# Design review: a minibinder for a Caulobacteraceae nuclease-domain protein

A leucine on a loop of the target sits among side chains from both helices of the starting design, a 63-residue minibinder. The target is a Phage-Barnase-EndoU-ColicinE5/D-RelE like nuclease 3 domain-containing protein from Caulobacteraceae, possibly a single domain of it.

Target sequence: MAKYRPLACGPVAVAKVNEAWGLNLPPGNAYFSASAQEHAEDRHPVEFATCVANIDRILQFPEWVERSPNQRDGFALIRRVNLGKDILLVALKIKPDEQGRYIISSTYKVTPHDIETRVSKGYAKPV

Starting binder: MIEELVKAYQKVYEIFYPPYHPAISDPSKPISEKELAKFKKIKKALTELEEEIEELIKEEKKQ

Computed backbone of the complex, before any changes:
Amino acid sequence: MAKYRPLACGPVAVAKVNEAWGLNLPPGNAYFSASAQEHAEDRHPVEFATCVANIDRILQFPEWVERSPNQRDGFALIRRVNLGKDILLVALKIKPDEQGRYIISSTYKVTPHDIETRVSKGYAKPV
Amino acid sequence: MIEELVKAYQKVYEIFYPPYHPAISDPSKPISEKELAKFKKIKKALTELEEEIEELIKEEKKQ
């Protein structure tokens, strides 16, 4: 009956996050728990499957990196997919777990306006 | 011609990446290694095609 299989989502582009925000995050893989997947699908049911299908590309080849002052315990990686028809975001905890994994907290679609606003406020940077 | 190519790619993408693909998300119906390899091959091919189309778009915008 388990709808959600915990996912090992592969390496995270931490070098780009470190350069953008002056951090020293260690290399690590992302992990997307069943409960986090349920949460993401409950809030964003339309795009959930598309986000999961592209999650490796978003994590490894982001086009923007985000660190919001309102959520200092996390960061986000953002990438266009489908030739820019969709812009997808993956949110991760910034502190790795005891196994050295970056925990994915959510994933969803954002608009070009959302990106423009985040960049103008200095919360996101193109990479 | 590039606008038509973009629309054609997006249609193929949307056929291949449905919102719920049972073989990816349903642990009670495991896909065979053979079917998984086939899915990964198609995904890789679509990704490479998308990258090439992005390069064509960039070249057109420089003109």
């Amino acid at each position: 009956m388990a709808k959600y299989r915990p996912l090992a989502c592969g390496p995270v582009a931490v070098a780009k996050v470190n350069e953008a925000w002056g951090l020293n995050l260690p290399p690590g893989n992302a992990y997307f728990s069943a409960s986090a997947q349920e949460h993401a699908e409950d809030r964003h049911p339309v795009e959930f499957a598309t986000c999961v299908a592209n999650i490796d590309r978003i994590l490894q080849f982001p086009e923007w990196v985000e660190r919001s002052p309102n959520q200092r315990d996390g960061f986000a990686l953002i990438r266009r997919v489908n030739l820019g028809k969709d812009i997808l975001l993956v949110a991760l905890k910034i502190k790795p777990d005891e196994q050295g994994r970056y925990i994915i907290s959510s994933t969803y679609k954002v608009t070009p306006h959302d990106i423009e606003t985040r960049v103008s406020k200095g919360y996101a940077k193109p990479v | 011609m590039i606008e038509e190519l973009v629309k054609a790619y997006q249609k193929v993408y949307e056929i291949f990446y449905p919102p719920y693909h049972p073989a990816i998300s349903d642990p009670s119906k495991p896909i065979s290694e053979k079917e998984l390899a086939k899915f990964k091959k198609i995904k890789k091919a679509l990704t490479e095609l998308e990258e090439e189309i992005e390069e064509l778009i960039k070249e057109e915008k420089k003109q």

All structures and binding effects here are computed predictions, not measurements.

That leucine, target L83, meets binder V6, Y9, E50, I53 and E54. Binder Q10, Y13 and E14 engage the same loop around N82 and K85, while Y17, K43 and T47 face the target's helical stretch from A53 to R57. Binder P27 rests against target K3 and R5. Each variant is made from, and compared with, the incumbent, the best design so far.

## 1. Y17→G and E50→L

For the Y17→G, E50→L variant, we'd expect far weaker binding than the incumbent's. No reliable pose emerges. Binder Y17 normally covers target A53, and E50 forms a salt bridge with target R57 and hydrogen bonds to the backbone of N82 and L83. Glycine offers no covering side chain and leucine no polar group, so either loss could be responsible.

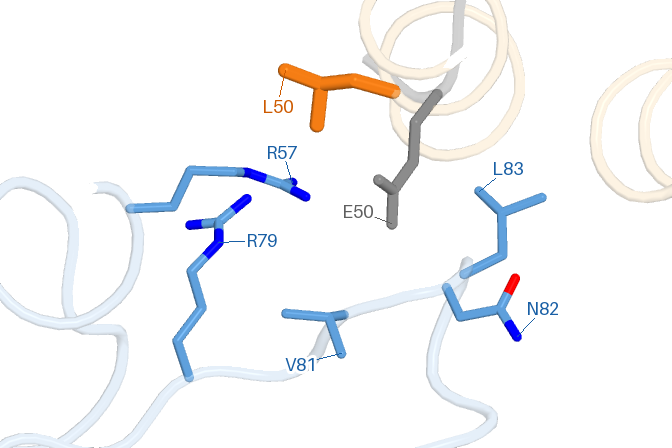
E50→L is laid onto the earlier pose, with the old side chain gray, the new one orange and target residues, including R57, N82 and L83, blue. The close-ups each come from a single predicted structure, whose polar contacts are dashed; the description keeps to bonds found in a majority of the models.

## 2. Q10→N, Y17→A and P27→Y

Q10→N, Y17→A and P27→Y bring a large predicted impairment, and the binder's placement becomes uncertain. Asparagine may fall short of Q10's hydrogen bond to the target N82 backbone, alanine offers target A53 less surface, and tyrosine adds bulk beside target K3 and R5. These effects cannot be separated.

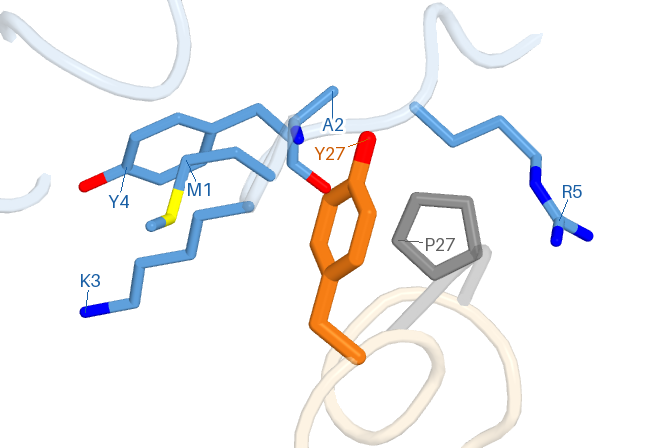
P27→Y is laid onto the earlier pose beside target M1 through R5.

## 3. P18→D, Y20→H and E50→F

The modelled grip of the P18→D, Y20→H, E50→F variant is looser than before, with no dependable pose. Binder P18 and Y20 only graze target A49. Losing the E50 carboxylate, which links target R57 to the loop backbone, is a plausible cause, though not an isolated one.

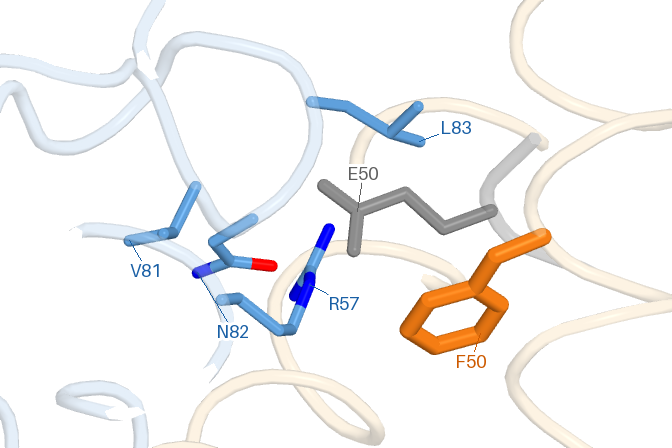
E50→F is laid onto the earlier pose near target R57, V81, N82 and L83.

## 4. Y9→F and P27→L

With Y9→F and P27→L, predicted association seems to hold. Binder F9 still lies against target L83, suggesting that the hydroxyl is dispensable. In the binder's loop, leucine contacts target K3, whereas proline also reaches R5. The starting design remains the incumbent.

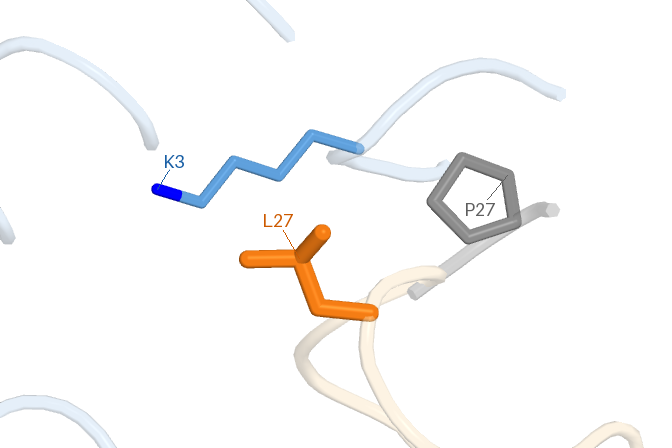
P27→L appears beside target K3, with the old binder laid onto the new pose.

## 5. Y9→E and Y20→A

Y9→E and Y20→A make predicted binding deteriorate sharply, leaving no trustworthy pose. Glutamate puts a charge where an aromatic ring meets target L83, probably a poor match for that hydrocarbon. Alanine also removes the ring that brushes target A49, so the blame may be shared.

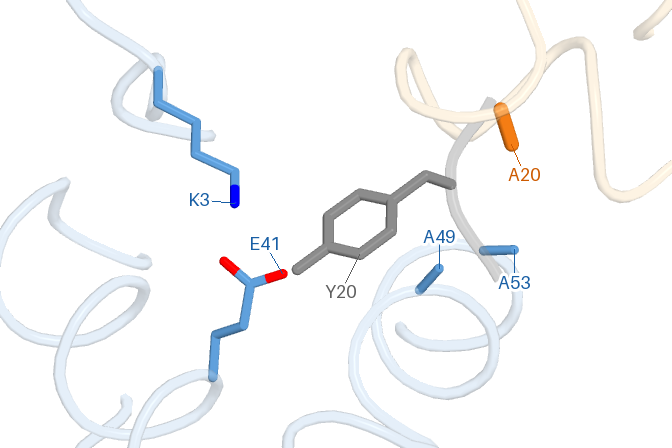
Y20→A is laid onto the earlier pose with target K3, E41, A49 and A53.

## 6. V6→L, Y13→R and Y20→F

Following V6→L, Y13→R and Y20→F, computed affinity decreases greatly, and the binder cannot be placed reliably. Binder Y13 hydrogen-bonds to target N54 and leans on N82, and arginine there may be repelled by target R57. Leucine could also crowd target L83, while phenylalanine only removes a hydroxyl at the interface's edge.

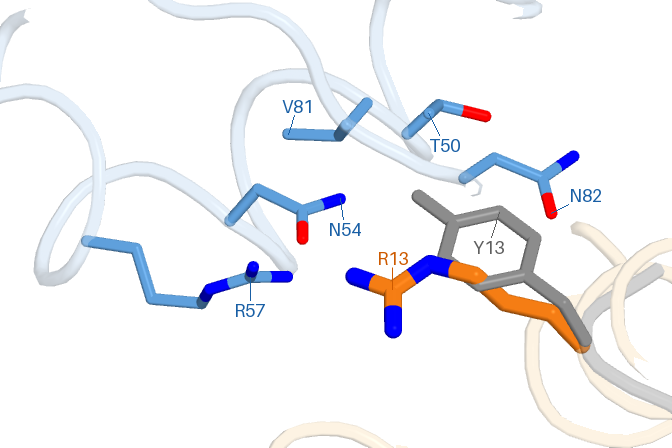
Y13→R is laid onto the earlier pose near target N54, R57 and N82.

## 7. Y13→H and H21→G

For Y13→H with H21→G, we'd expect stronger binding than the incumbent's. Binder H13 keeps contact with target N82 but gives up the hydrogen bond to N54. G21 skims target A49, V52 and A53, where histidine has no steady partner.

Binder E14 gains a hydrogen bond to target N82, and binder Y17 and Y20 gain contact with target N54 and A53, respectively. The smaller side chains may let the first helix settle closer. Both edits carry forward.

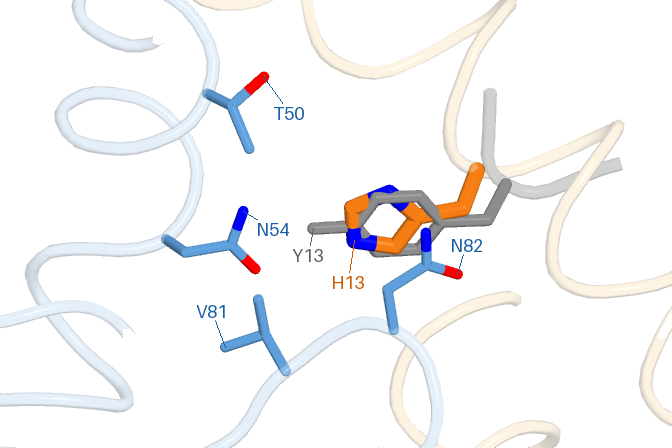
Y13→H is shown with target T50, N54, V81 and N82.

## 8. H13→Y and D26→S

H13→Y with D26→S is predicted to be a severe impairment, and no convincing pose results. Binder D26 only brushes target K3 and R5, so suspicion falls on the larger ring beside target N82. The starting design accommodates that tyrosine, however, and serine could alter the binder's loop.

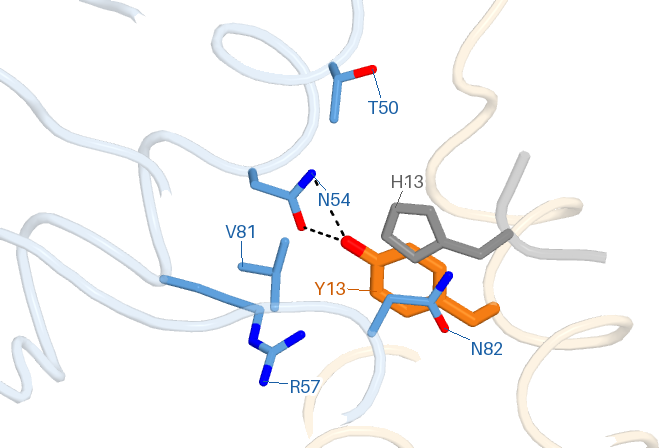
H13→Y is shown near target N54, R57 and N82.

## 9. Y17→M and P27→L

The Y17→M, P27→L variant's predicted grip is far tighter than before. Flexible M17 keeps target A53 and releases N54. Binder L27 extends proline's contact with target K3, Y4 and R5 to A2 and forms a main-chain hydrogen bond with K3. Unlike proline, leucine has a backbone NH to donate.

Binder P22 now meets target A49, and binder S25 touches target L7 and hydrogen-bonds to Q37. Since P27→L brings no evident gain in variant 4, any benefit may depend on M17 or the edits of variant 7. This becomes the incumbent.

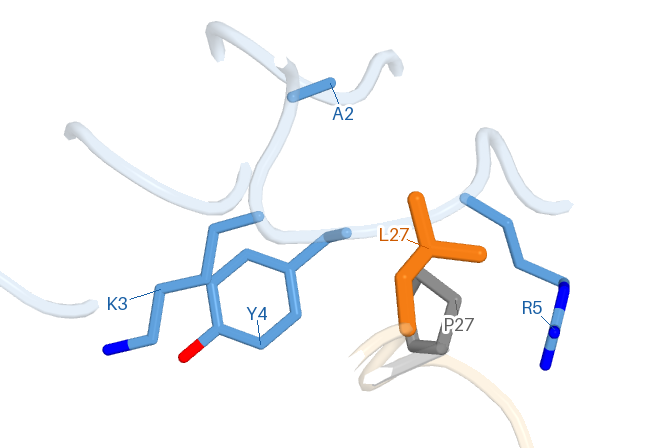
P27→L is shown against target A2, K3, Y4 and R5.

## 10. Y9→F, P19→L and P22→K

With Y9→F, P19→L and P22→K, modelled association seems to improve. Binder F9 and K22 retain target L83 and A49, respectively, and position 19 still has no steady partner. Binder S25 loses its bond to target Q37, and binder E54 loses the incumbent's salt bridges to target R57 and R79. The contacts don't explain the gain, though replacing prolines may steady the first helix. All three edits are kept.

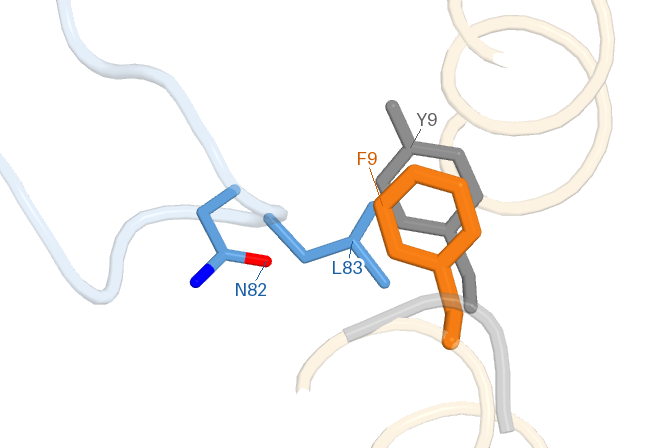
Y9→F is shown beside target N82 and L83.

## 11. H13→Y and G21→Y

Under H13→Y and G21→Y, computed binding deteriorates steeply. Binder Y13 regains its hydrogen bond to target N54 and adds V81. Binder Y21 lies against target Y4, F48, A49 and V52 and hydrogen-bonds to Q37. However, binder K22 and I24 lose contact with target A49 and V52, suggesting that the added bulk displaces the helix.

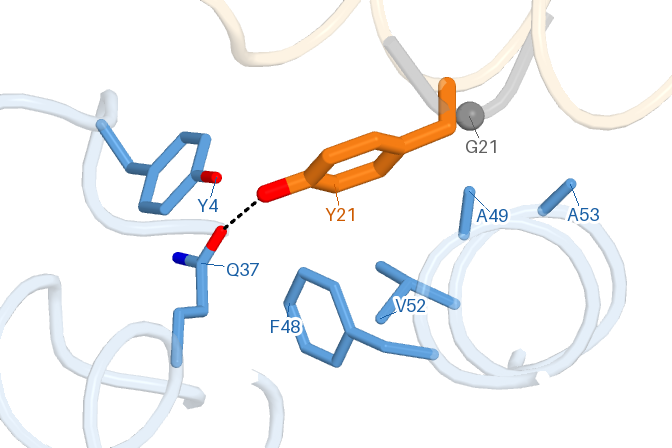
G21→Y is shown among target Y4, Q37, F48, A49, V52 and A53.

## 12. T47→D and E54→L

Predicted affinity after T47→D and E54→L is maintained. Binder D47 adds a salt bridge to threonine's contact with target R57, but sits near the like charge of target D56, and binder K43 loses its hydrogen bond to the target A53 backbone. These changes may cancel. L54 touches target L83 as glutamate does. Neither edit is kept.

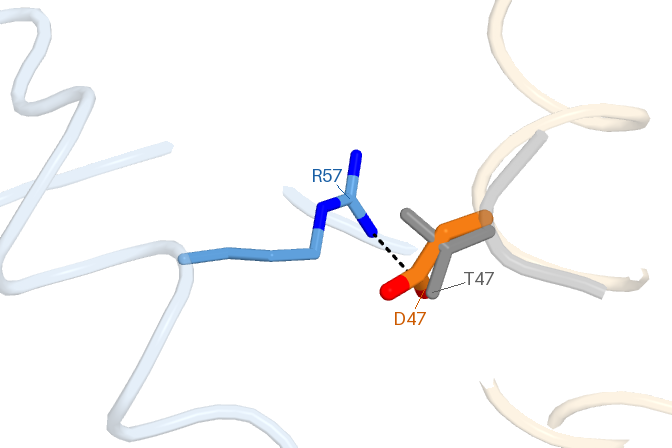
T47→D is shown beside target R57.

## 13. A37→E and F39→M

For A37→E with F39→M, we'd expect binding on par with the incumbent's. Neither position in the second helix contacts the target steadily, before or after. Binder S25 recovers its hydrogen bond to target Q37 without evident benefit, and the incumbent stays.

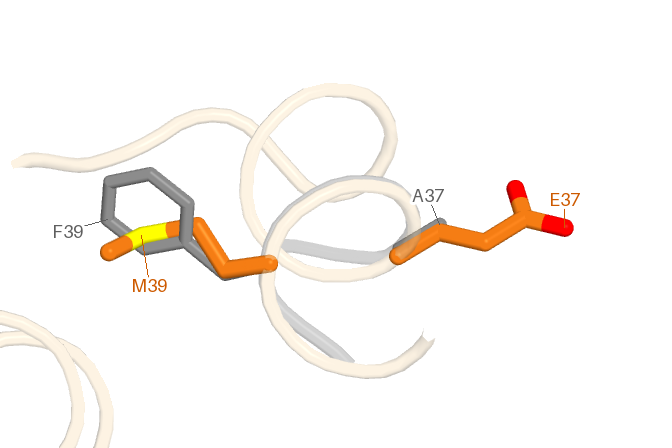
A37→E and F39→M are shown, with no target residue near enough to draw.

## 14. T47→D and E60→Y

T47→D with E60→Y is predicted to be a wash. Aspartate again pairs with target R57 while approaching D56, and binder K43 again loses its backbone partner. Binder position 60 has no lasting target contact in either form. The incumbent stands.

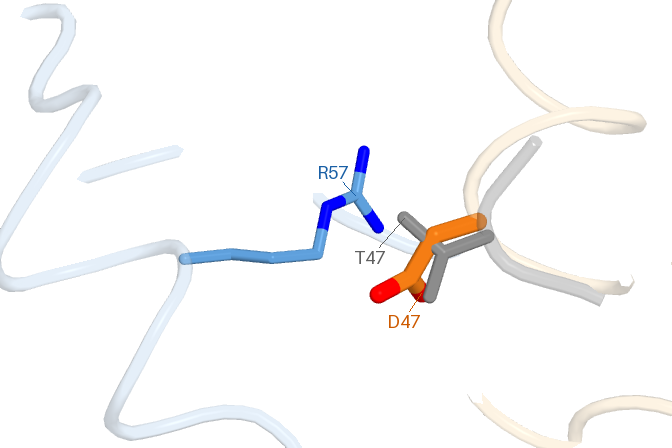
T47→D is drawn with target R57.

## 15. H13→R and D26→S

The H13→R, D26→S variant's computed grip is looser than before. Binder R13 keeps target N82 and hydrogen-bonds to N54, but brings positive charge close to target R57, while binder E14 loses its bond to N82. Those costs may outweigh the new bond. S26, like aspartate, only grazes the target's N-terminal segment.

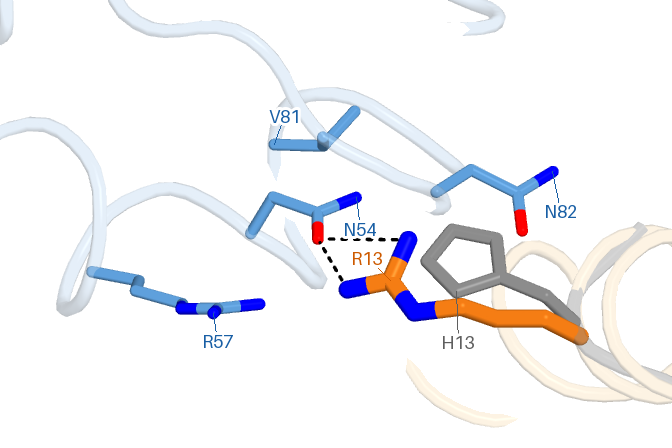
H13→R is shown with target N54, R57, V81 and N82.

## 16. I2→L, T47→D and E54→L

With I2→L, T47→D and E54→L, predicted association appears unchanged. Binder position 2 stays without a steady partner, while D47 and L54 behave as in variant 12. Binder E51 gains salt bridges to target R57 and R79, so extra charge pairing here seems to buy little. Nothing carries forward.

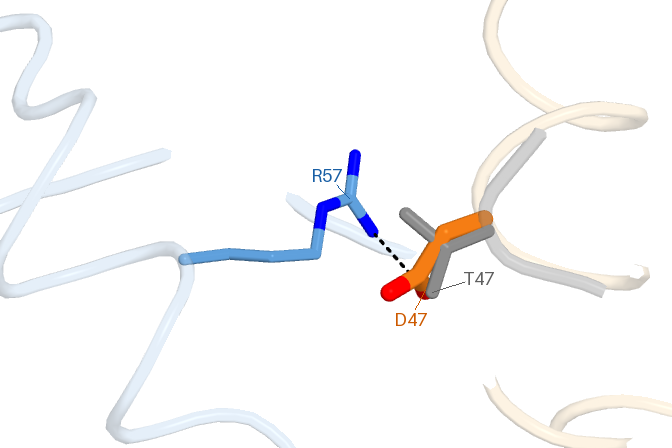
T47→D appears next to target R57.

## 17. I24→V and L27→V

Modelled binding holds steady with I24→V and L27→V. Binder V24 loses isoleucine's backbone hydrogen bond to target R5 and only skims V52. V27 releases target A2 but keeps K3, Y4, R5 and the main-chain bond. New backbone hydrogen bonds from binder A23 and D26 to target R5 may compensate. The incumbent is retained.

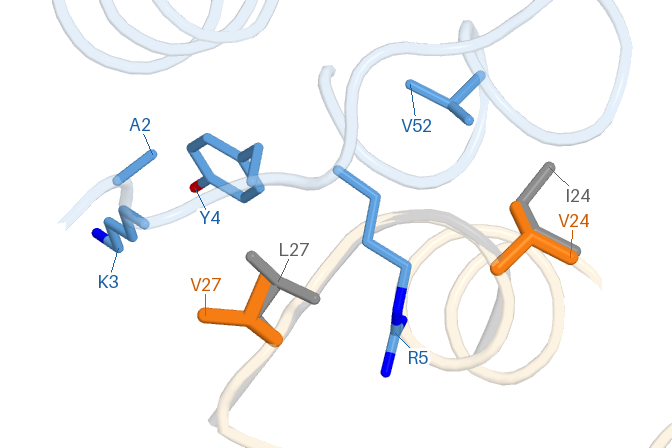
L27→V and I24→V are shown with target A2 through R5 and V52.

## 18. Y20→F and E54→M

Following Y20→F and E54→M, expected affinity stays level. Binder F20 still covers target A53, and M54 still meets target L83. Both contacts appear to rely on nonpolar surface more than on the hydroxyl or the charge. Neither edit is adopted.

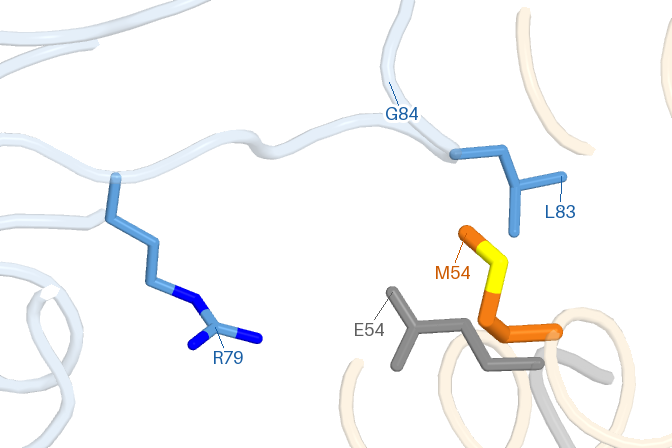
E54→M is shown near target R79, L83 and G84.

## 19. G21→Y and L27→K

For G21→Y with L27→K, we'd expect weaker binding than the incumbent's. Binder K27 keeps the main-chain bond to target K3 but loses A2. Y21 makes the same contacts as in variant 11, and binder K22 and I24 again lose target A49 and V52. New contacts elsewhere with target T50, L7 and R5 apparently fall short. The recurrence suggests that tyrosine acts as a wedge, although it is never tested alone.

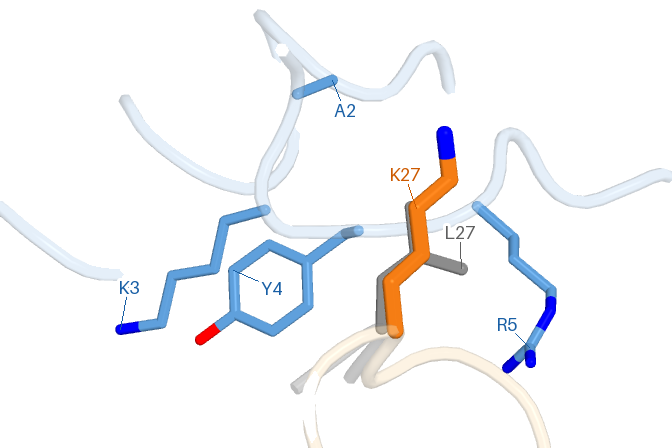
L27→K is shown against target A2, K3, Y4 and R5.

## The resulting design and the target's preferences

Variant 10 is the overall best, with far stronger predicted binding than the start and a confidently modelled interface. It carries Y9→F, Y13→H, Y17→M, P19→L, H21→G, P22→K and P27→L.

Final binder: MIEELVKAFQKVHEIFMPLYGKAISDLSKPISEKELAKFKKIKKALTELEEEIEELIKEEKKQ

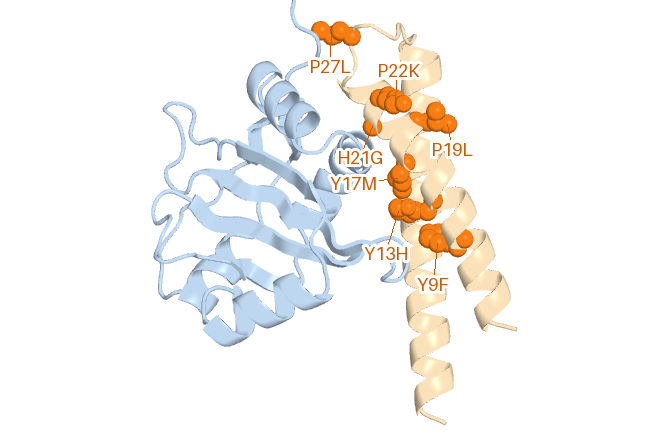
The final complex shows the target in pale blue, the binder in pale orange and the side chains that differ from the start as orange spheres.

The predictions favor nonpolar surface around target L83, supplied by binder V6, I53 and an aromatic ring at 9, with glutamate, leucine or methionine tolerated at 54. They favor keeping the polar network beside it: binder Q10 and E14 at target N82 and K85, binder E50 at target R57 and the loop backbone, and binder K43 at target A53 and D56.

Along the first helix, the favored combination is histidine at 13 against target N82, methionine at 17 and an aromatic ring at 20 over target A53, glycine at 21, and no proline at 19 or 22. Binder positions 24, 25 and 27 hold the target's N-terminal segment through backbone hydrogen bonds, with leucine or valine suiting 27.

Because every variant combines edits, the cautions are inferences. The predictions argue against tyrosine or arginine at binder position 13, tyrosine at 21, very small residues at 17, an acid at 9 and hydrophobic replacements for E50.